Mutating a minibinder against a Bradyrhizobium terminase

The binder covers a mostly helical surface on a terminase from an unclassified Bradyrhizobium, along with neighbouring strands and loops. Hydrophobic side chains line the middle of this surface, with charged and polar ones around them. All structures and outcomes here are computed, so each change in binding is a prediction rather than a measurement.

Target sequence, possibly one domain of the protein: MAAEKPIPLVTYRPETAPEPPPQLDVIGSELWHGIVGEWDIADRAGRALLEQACAAYSMAERLRRQIAVDGDLIETGNGVGMKLNPMIMAEISARSLVARLLGRLGVLDTEPKRGPGRPPKPGGW

Starting binder, 67 residues: QLSKAELIVMRAWVMEYMAKILKRVLEKGGEISKELKEQIGKIAEAFFPDLTVEEFIEKLKEMLKEQ

Co-folded model of the target and the binder:
Amino acid sequence: MAAEKPIPLVTYRPETAPEPPPQLDVIGSELWHGIVGEWDIADRAGRALLEQACAAYSMAERLRRQIAVDGDLIETGNGVGMKLNPMIMAEISARSLVARLLGRLGVLDTEPKRGPGRPPKPGGW
Amino acid sequence: QLSKAELIVMRAWVMEYMAKILKRVLEKGGEISKELKEQIGKIAEAFFPDLTVEEFIEKLKEMLKEQ
């Protein structure tokens, strides 16, 4: 059953926006929707990069949640002093990957570009 | 290897995150263990390669004083 979307008449029509791949969880799908709602990612290579960025984002958010439960500082193996929870480095690595992949997609820069970057959708933010 | 734009984003996020952790360490007695300093140093090397770990820690302390 088709549903009509409450969209502005002339500035933006998101009815062709790609759905998130089924492998993405809710967290990854939120980033996917945010990106495809502003940027036109029509090519297969761009969508593959976006899926990887969304998966890395979900991992980073889940690591943050687990760090909040387990603590960012833990006891050393010899019981003297504290060290960083190893998940902190994993979170930082995942967020670096998100930044790199979104950078390759051309969506980190909020200013219009003259180069071969990916154009934003008309009327997007 | 991160581009300049990617580094700018990551540097701001890393500074804020590490400052919060350093604050908790200082509240517990103010000493940074050798192992913790080595871990902080690895993070500093990745995102602030022009700083020593000591310089990075001093910048974090400056952020905490301005709160």

The binder meets the target mainly through the first two of its three helices. Each trial mutates the current lead, initially the starting binder, and is compared with it.

1. Q: Binder Tyr17, in helix 1, packs against target Ile88 and Glu91 and hydrogen-bonds to the latter. Binder Phe47, in helix 2, rests on target Ile92. What does Tyr17Ile + Phe47Val do? A: The variant is predicted to bind more weakly and is dropped. Ile17 has no steady contact and Val47 only grazes target Ile92, although binder Val14 now packs there. The shorter side chains probably cannot span the gap, but their separate costs are unknown.

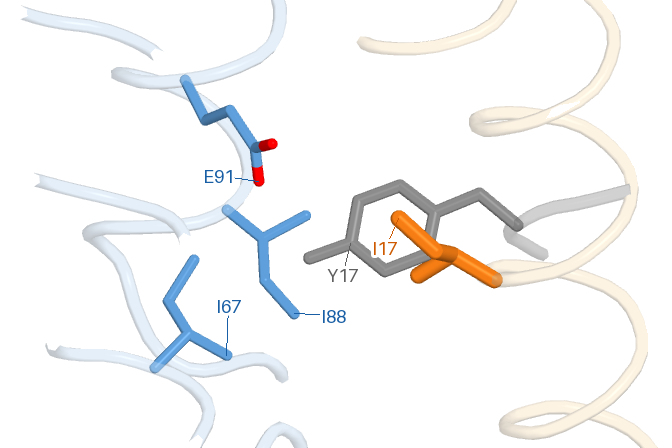
Tyr17Ile near target Ile67, Ile88 and Glu91, with the old side chain gray, the new one orange and target residues blue. The close-ups each come from a single predicted structure, whose polar contacts are dashed; the text counts only contacts that most of the models share.

2. Q: Binder Phe47 lies against target Ile92. How does Phe47Tyr, which adds a hydroxyl to the ring, fare? A: Predicted binding is about the same, so the lead stands. Tyr47 keeps target Ile92 and reaches Ser96, which binder Leu2 lets go. Either ring seems able to cover this hydrophobic spot.

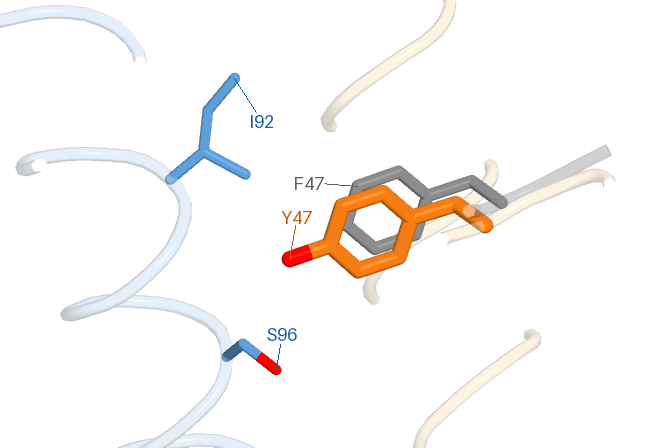
Phe47Tyr beside target Ile92 and Ser96.

3. Q: Binder Glu6, early in helix 1, packs against target Ala99 and Arg100. What follows from Glu6Phe? A: This binder is predicted to bind far more weakly and is discarded. Phe6 merely brushes target Ala99, and binder Leu2 leaves target Ser96. A bulky, uncharged ring is probably a poor substitute for an acid beside an arginine.

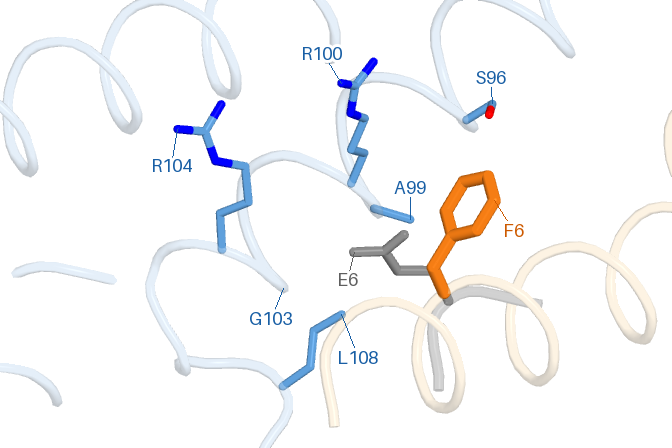
Glu6Phe with target Ser96, Ala99, Arg100, Gly103, Arg104 and Leu108.

4. Q: Binder Gln39, in helix 2, packs against target Lys83 and Leu84 and hydrogen-bonds to the Leu84 backbone, while binder Phe47 touches target Ile92. What about Gln39Leu + Phe47Tyr? A: The pair is predicted to bind more weakly and is not kept. Leu39 packs against target Leu84 and Met89, and Tyr47 keeps target Ile92 and hydrogen-bonds to Ser96. The pose shifts, taking binder Ile21 from target Asp72 and Leu73 to Ile88. Since Phe47Tyr alone was neutral, the likely cause is Leu39, whose side chain cannot hydrogen-bond, even though binder Glu35 picks up a bond to the same backbone.

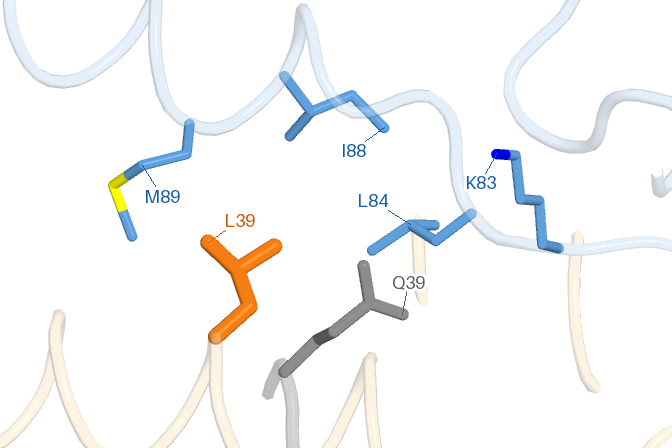
Gln39Leu among target Lys83, Leu84, Ile88 and Met89.

5. Q: Binder Ile43, in helix 2, sits against target Met89 and Ile92. What is the effect of Ile43Tyr? A: Much weaker binding is predicted, and the lead is unchanged. The variant has no reliable pose from which to read contacts. A plausible explanation is that tyrosine is too large and polar for this hydrophobic site.

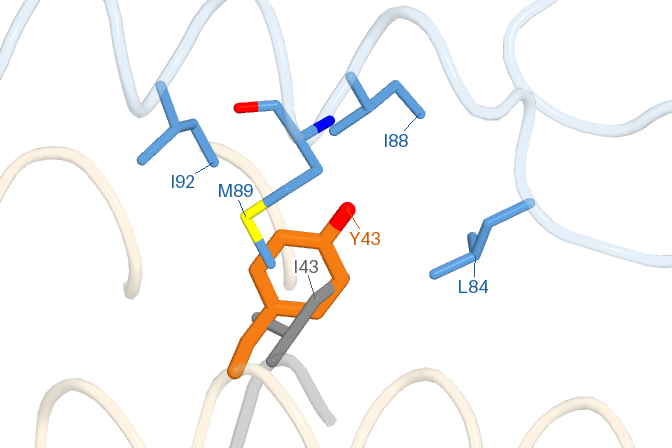
Ile43Tyr with target Leu84, Ile88, Met89 and Ile92.

6. Q: In binder helix 1, Lys4 has no steady target contact, while Trp13 packs against target Glu91, Ile92 and Arg95. How does Lys4Glu + Trp13Phe compare? A: It is predicted to bind more tightly and becomes the current lead. Glu4 also makes no lasting contact. Phe13 keeps target Arg95, binder Tyr17 gains target Ile92, and binder Leu2 loses target Ser96. The smaller ring may let Tyr17 settle closer, but the charge reversal could also contribute.

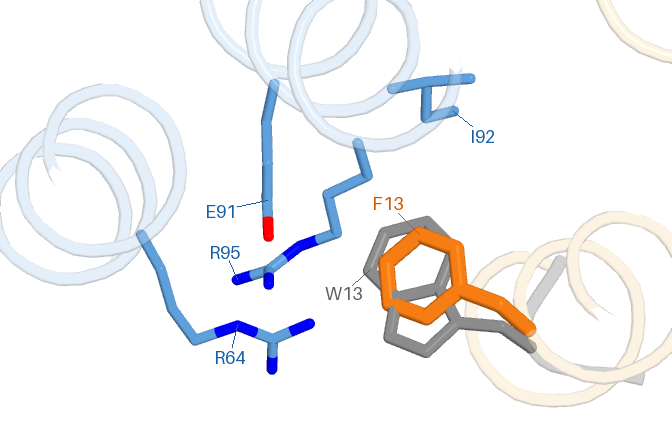
Trp13Phe beside target Arg64, Glu91, Ile92 and Arg95.

7. Q: Binder Met63 and Leu64 lie in helix 3, and neither steadily touches the target. What does Met63Tyr + Leu64Ile do? A: The variant is predicted to bind more tightly, and both mutations are carried forward. The new residues are also off the interface, so contacts do not explain the gain. An effect on the binder's own packing is possible.

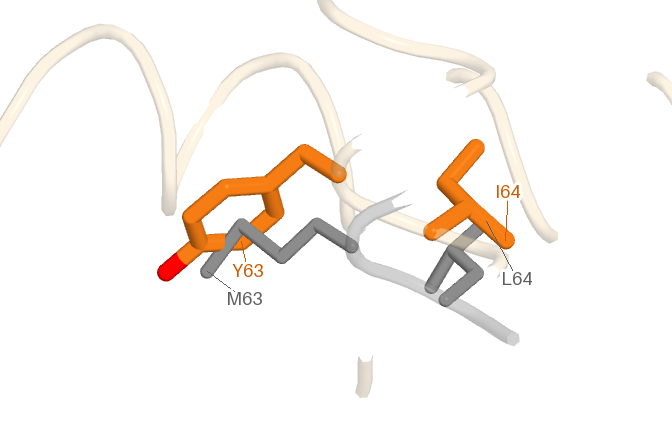
Met63Tyr + Leu64Ile, with no target residue close enough to be drawn.

8. Q: Binder Val14, in helix 1, grazes target Ile92, and binder Gln39 packs against target Lys83 and Leu84 while bonding to the Leu84 backbone. What comes of Val14Ser + Gln39Trp? A: Predicted binding is far weaker, so both are dropped. No trustworthy pose emerges. Tryptophan may crowd the target strand and forfeit glutamine's hydrogen bond, while serine removes hydrophobic surface. Either could be responsible.

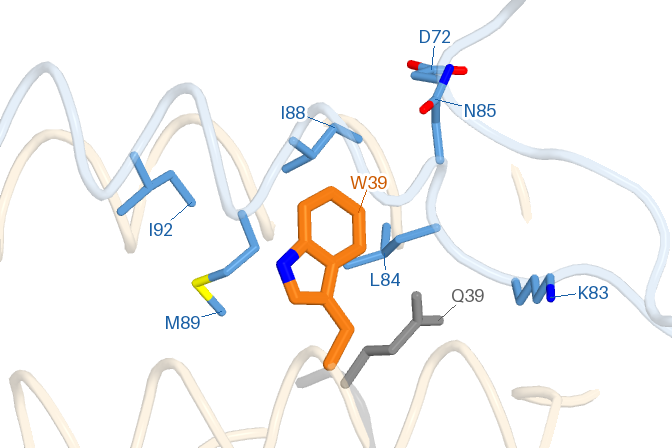
Gln39Trp, laid onto the earlier design's pose, with target Asp72, Lys83, Leu84, Asn85, Ile88, Met89 and Ile92.

9. Q: Binder Glu6 now packs against target Ala99, Arg100, Gly103 and Leu108. Binder Ser33, in a loop, hydrogen-bonds to the backbone of target Met82. How does Glu6Lys + Ser33Lys fare? A: It is predicted to bind more weakly, and the lead stays. Lys6 retains only target Ala99 and Gly103, and Lys33 bonds to the backbone of target Val80 instead. A salt bridge between binder Glu35 and target Lys83 also disappears. Repulsion from target Arg100 and Lys83 could account for this, though neither mutation is isolated.

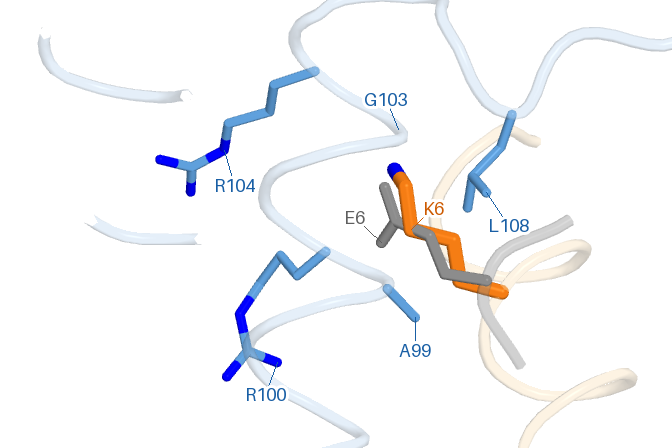
Glu6Lys near target Ala99, Arg100, Gly103, Arg104 and Leu108.

10. Q: Binder Ala44, in helix 2, makes no steady contact with the target. What happens with Ala44Gln? A: Predicted binding hardly changes, and the mutation is not adopted. Gln44 stays clear of the target too, which probably explains the tolerance. Elsewhere, binder Met18 gains target Leu84 while binder Phe13 loses a contact with target Arg64.

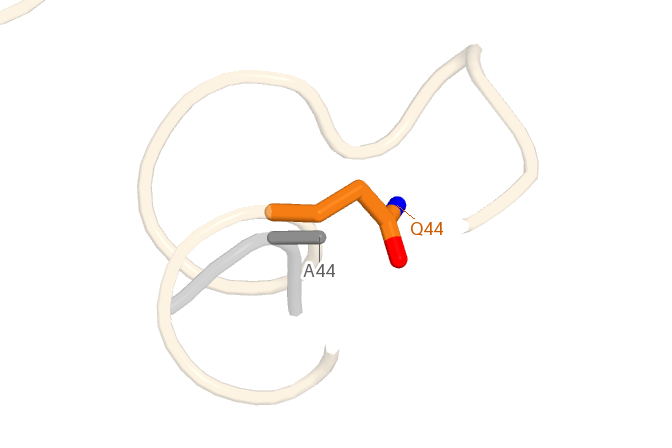
Ala44Gln, with no target residue near enough to be drawn.

11. Q: Binder Ala12 sits within helix 1, without a steady target contact. What does Ala12Pro bring? A: The variant is predicted to bind more tightly and takes over as the current lead. Pro12 makes no steady contact itself, but binder Glu6 gains a hydrogen bond to target Ser96 and a salt bridge with Arg100, while leaving Gly103. Binder Met10 loses target Ala99. Proline usually disrupts helices, and here a small bend may aim Glu6 at its polar partners.

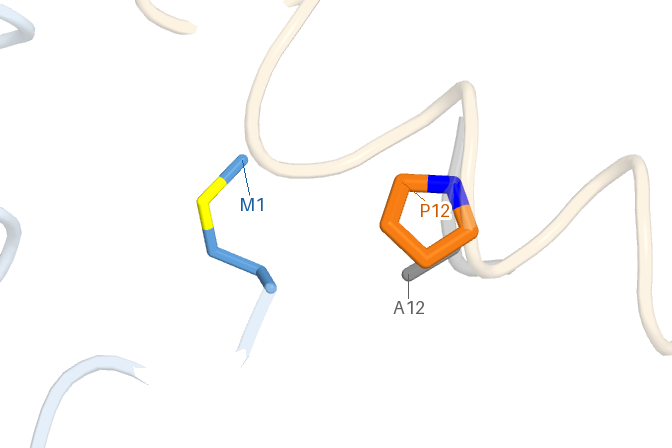
Ala12Pro with target Met1.

12. Q: Binder Glu4, in helix 1, has no lasting contact with the target. How does Glu4Ile compare? A: The two are predicted to bind about equally well, so Glu4 stays. Ile4 likewise finds no steady partner. The acid appears dispensable, which hints that trial 6 owed its gain to Phe13 or to the removal of Lys4.

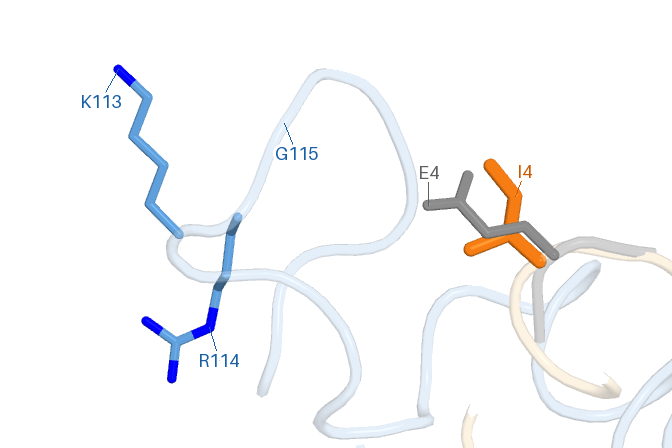
Glu4Ile with target Lys113, Arg114 and Gly115.

13. Q: Binder Ala5, in helix 1, lightly touches target Ala99, Gly103 and Leu108. What is the result of Ala5Gln? A: Predicted binding is essentially unchanged, and the lead remains. Gln5 only skims target Gly103, Leu108 and Thr110, while binder Met10 loses target Ile92. This edge of the interface seems to have room for a longer side chain without rewarding it.

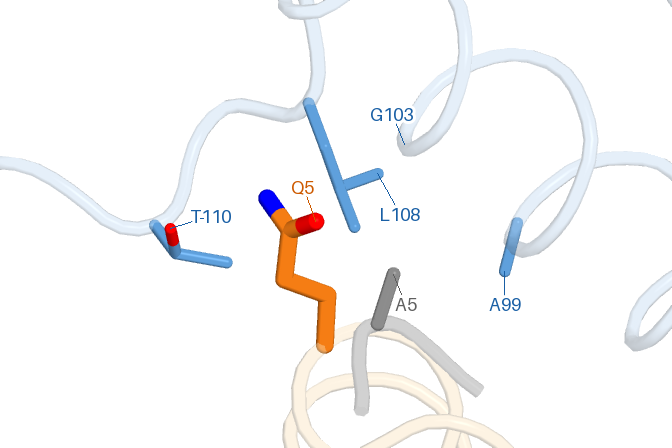
Ala5Gln near target Ala99, Gly103, Leu108 and Thr110.

14. Q: Binder Glu6 hydrogen-bonds to target Ser96 and forms a salt bridge with Arg100. One helical turn along, binder Met10 packs against target Ile92, Arg95 and Ser96. What does Glu6Lys + Met10Lys do? A: The pair is predicted to bind far more weakly and is discarded. The pose shifts, and neither lysine holds a steady contact. Positive charges facing target Arg95 and Arg100 probably drive this stretch of helix away, though the share of each is unknown.

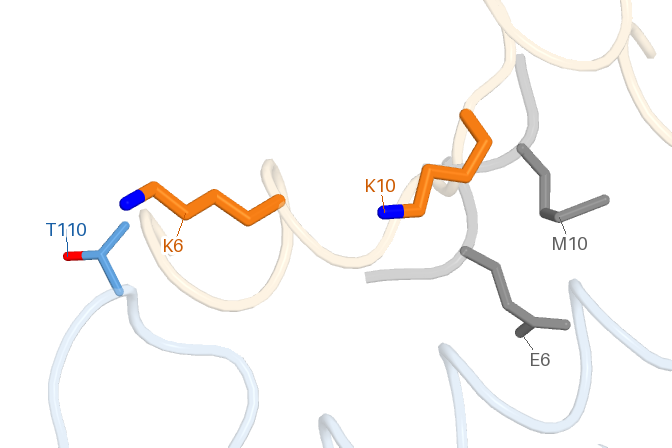
Glu6Lys + Met10Lys, with the old binder laid onto the new pose and target Thr110 drawn.

15. Q: Binder Glu6 bonds to target Ser96 and Arg100, while binder Lys42, in helix 2, just brushes target Met89. What about Glu6Asp + Lys42Tyr? A: This variant is predicted to bind more weakly and is set aside. Asp6 still touches target Arg100 but makes neither the salt bridge nor the hydrogen bond, and Tyr42 only brushes target Met89. Aspartate keeps the charge but probably lacks the reach, although a cost from Tyr42 cannot be excluded.

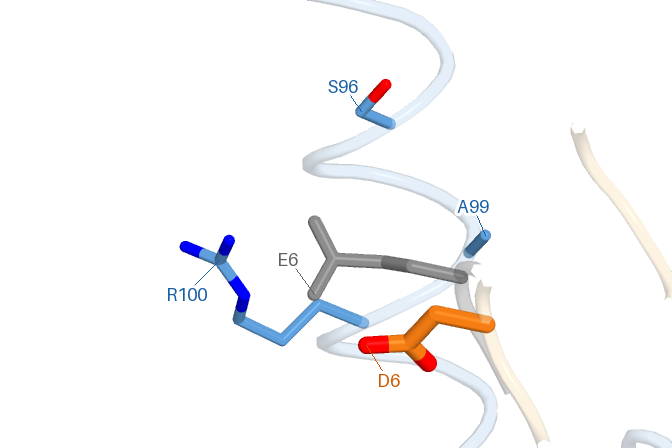
Glu6Asp beside target Ser96, Ala99 and Arg100.

16. Q: Binder Glu6 engages target Ser96 and Arg100, and binder Ile43 packs against target Met89. How does Glu6Ser + Ile43Gly fare? A: Much weaker binding is predicted, and the lead is retained. Ser6 only grazes target Ala99 and Arg100, and Gly43 is scarcely in touch with target Met89 and Ile92. Binder Ser33 also loses its bond to target Met82. Both mutations plausibly hurt, since serine lacks charge and reach, while glycine removes packing and tends to loosen helices.

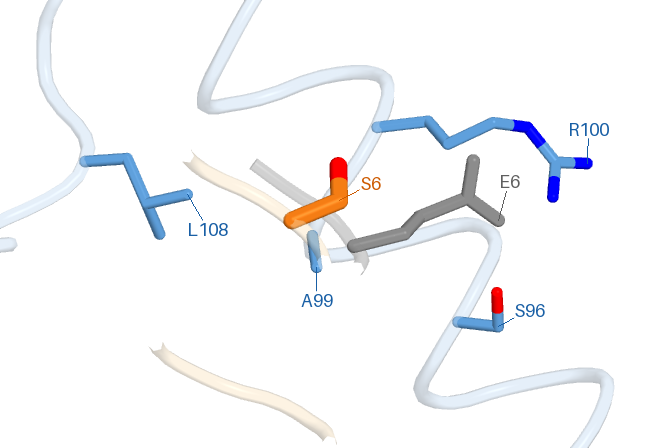
Glu6Ser with target Ser96, Ala99, Arg100 and Leu108.

The best design is the lead from trial 11, carrying Lys4Glu + Ala12Pro + Trp13Phe + Met63Tyr + Leu64Ile. It is predicted to bind far more tightly than the starting binder, with a confidently modelled interface.

Final sequence: QLSEAELIVMRPFVMEYMAKILKRVLEKGGEISKELKEQIGKIAEAFFPDLTVEEFIEKLKEYIKEQ

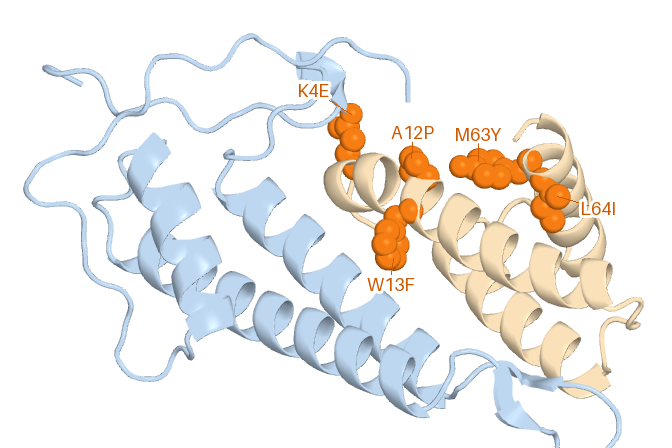
The whole final complex, with the target pale blue, the binder pale orange and side chains that differ from the start as orange spheres.

What does this target want? On binder helix 1, the predictions favor glutamate at 6, long enough to reach target Ser96 and Arg100, and methionine at 10 against target Ile92, Arg95 and Ser96. They also favor aromatic rings, with Phe13 against target Arg64 and Arg95, and Tyr17 over target Ile88 and Ile92, bonding to Glu91. On helix 2, they favor glutamine at 39 for the target Leu84 backbone, a medium-sized hydrophobic residue at 43 against target Met89, and phenylalanine or tyrosine at 47 over target Ile92.

Binder Ile21, Val25 and Leu36 cover target Leu73 and Leu84, while binder Arg24 and Glu35 pair with target Asp72 and Lys83, though none of these was mutated. Away from the interface, the predictions favor Pro12 and the pair Tyr63 and Ile64, and tolerate the changes tried at binder positions 4, 5 and 44.

The predictions argue against a ring at binder position 6 or 43. With less certainty, because these mutations came in pairs, they also disfavor lysines facing the target's arginines, shorter side chains at 6, 17, 43 and 47, and hydrophobic replacements for Gln39.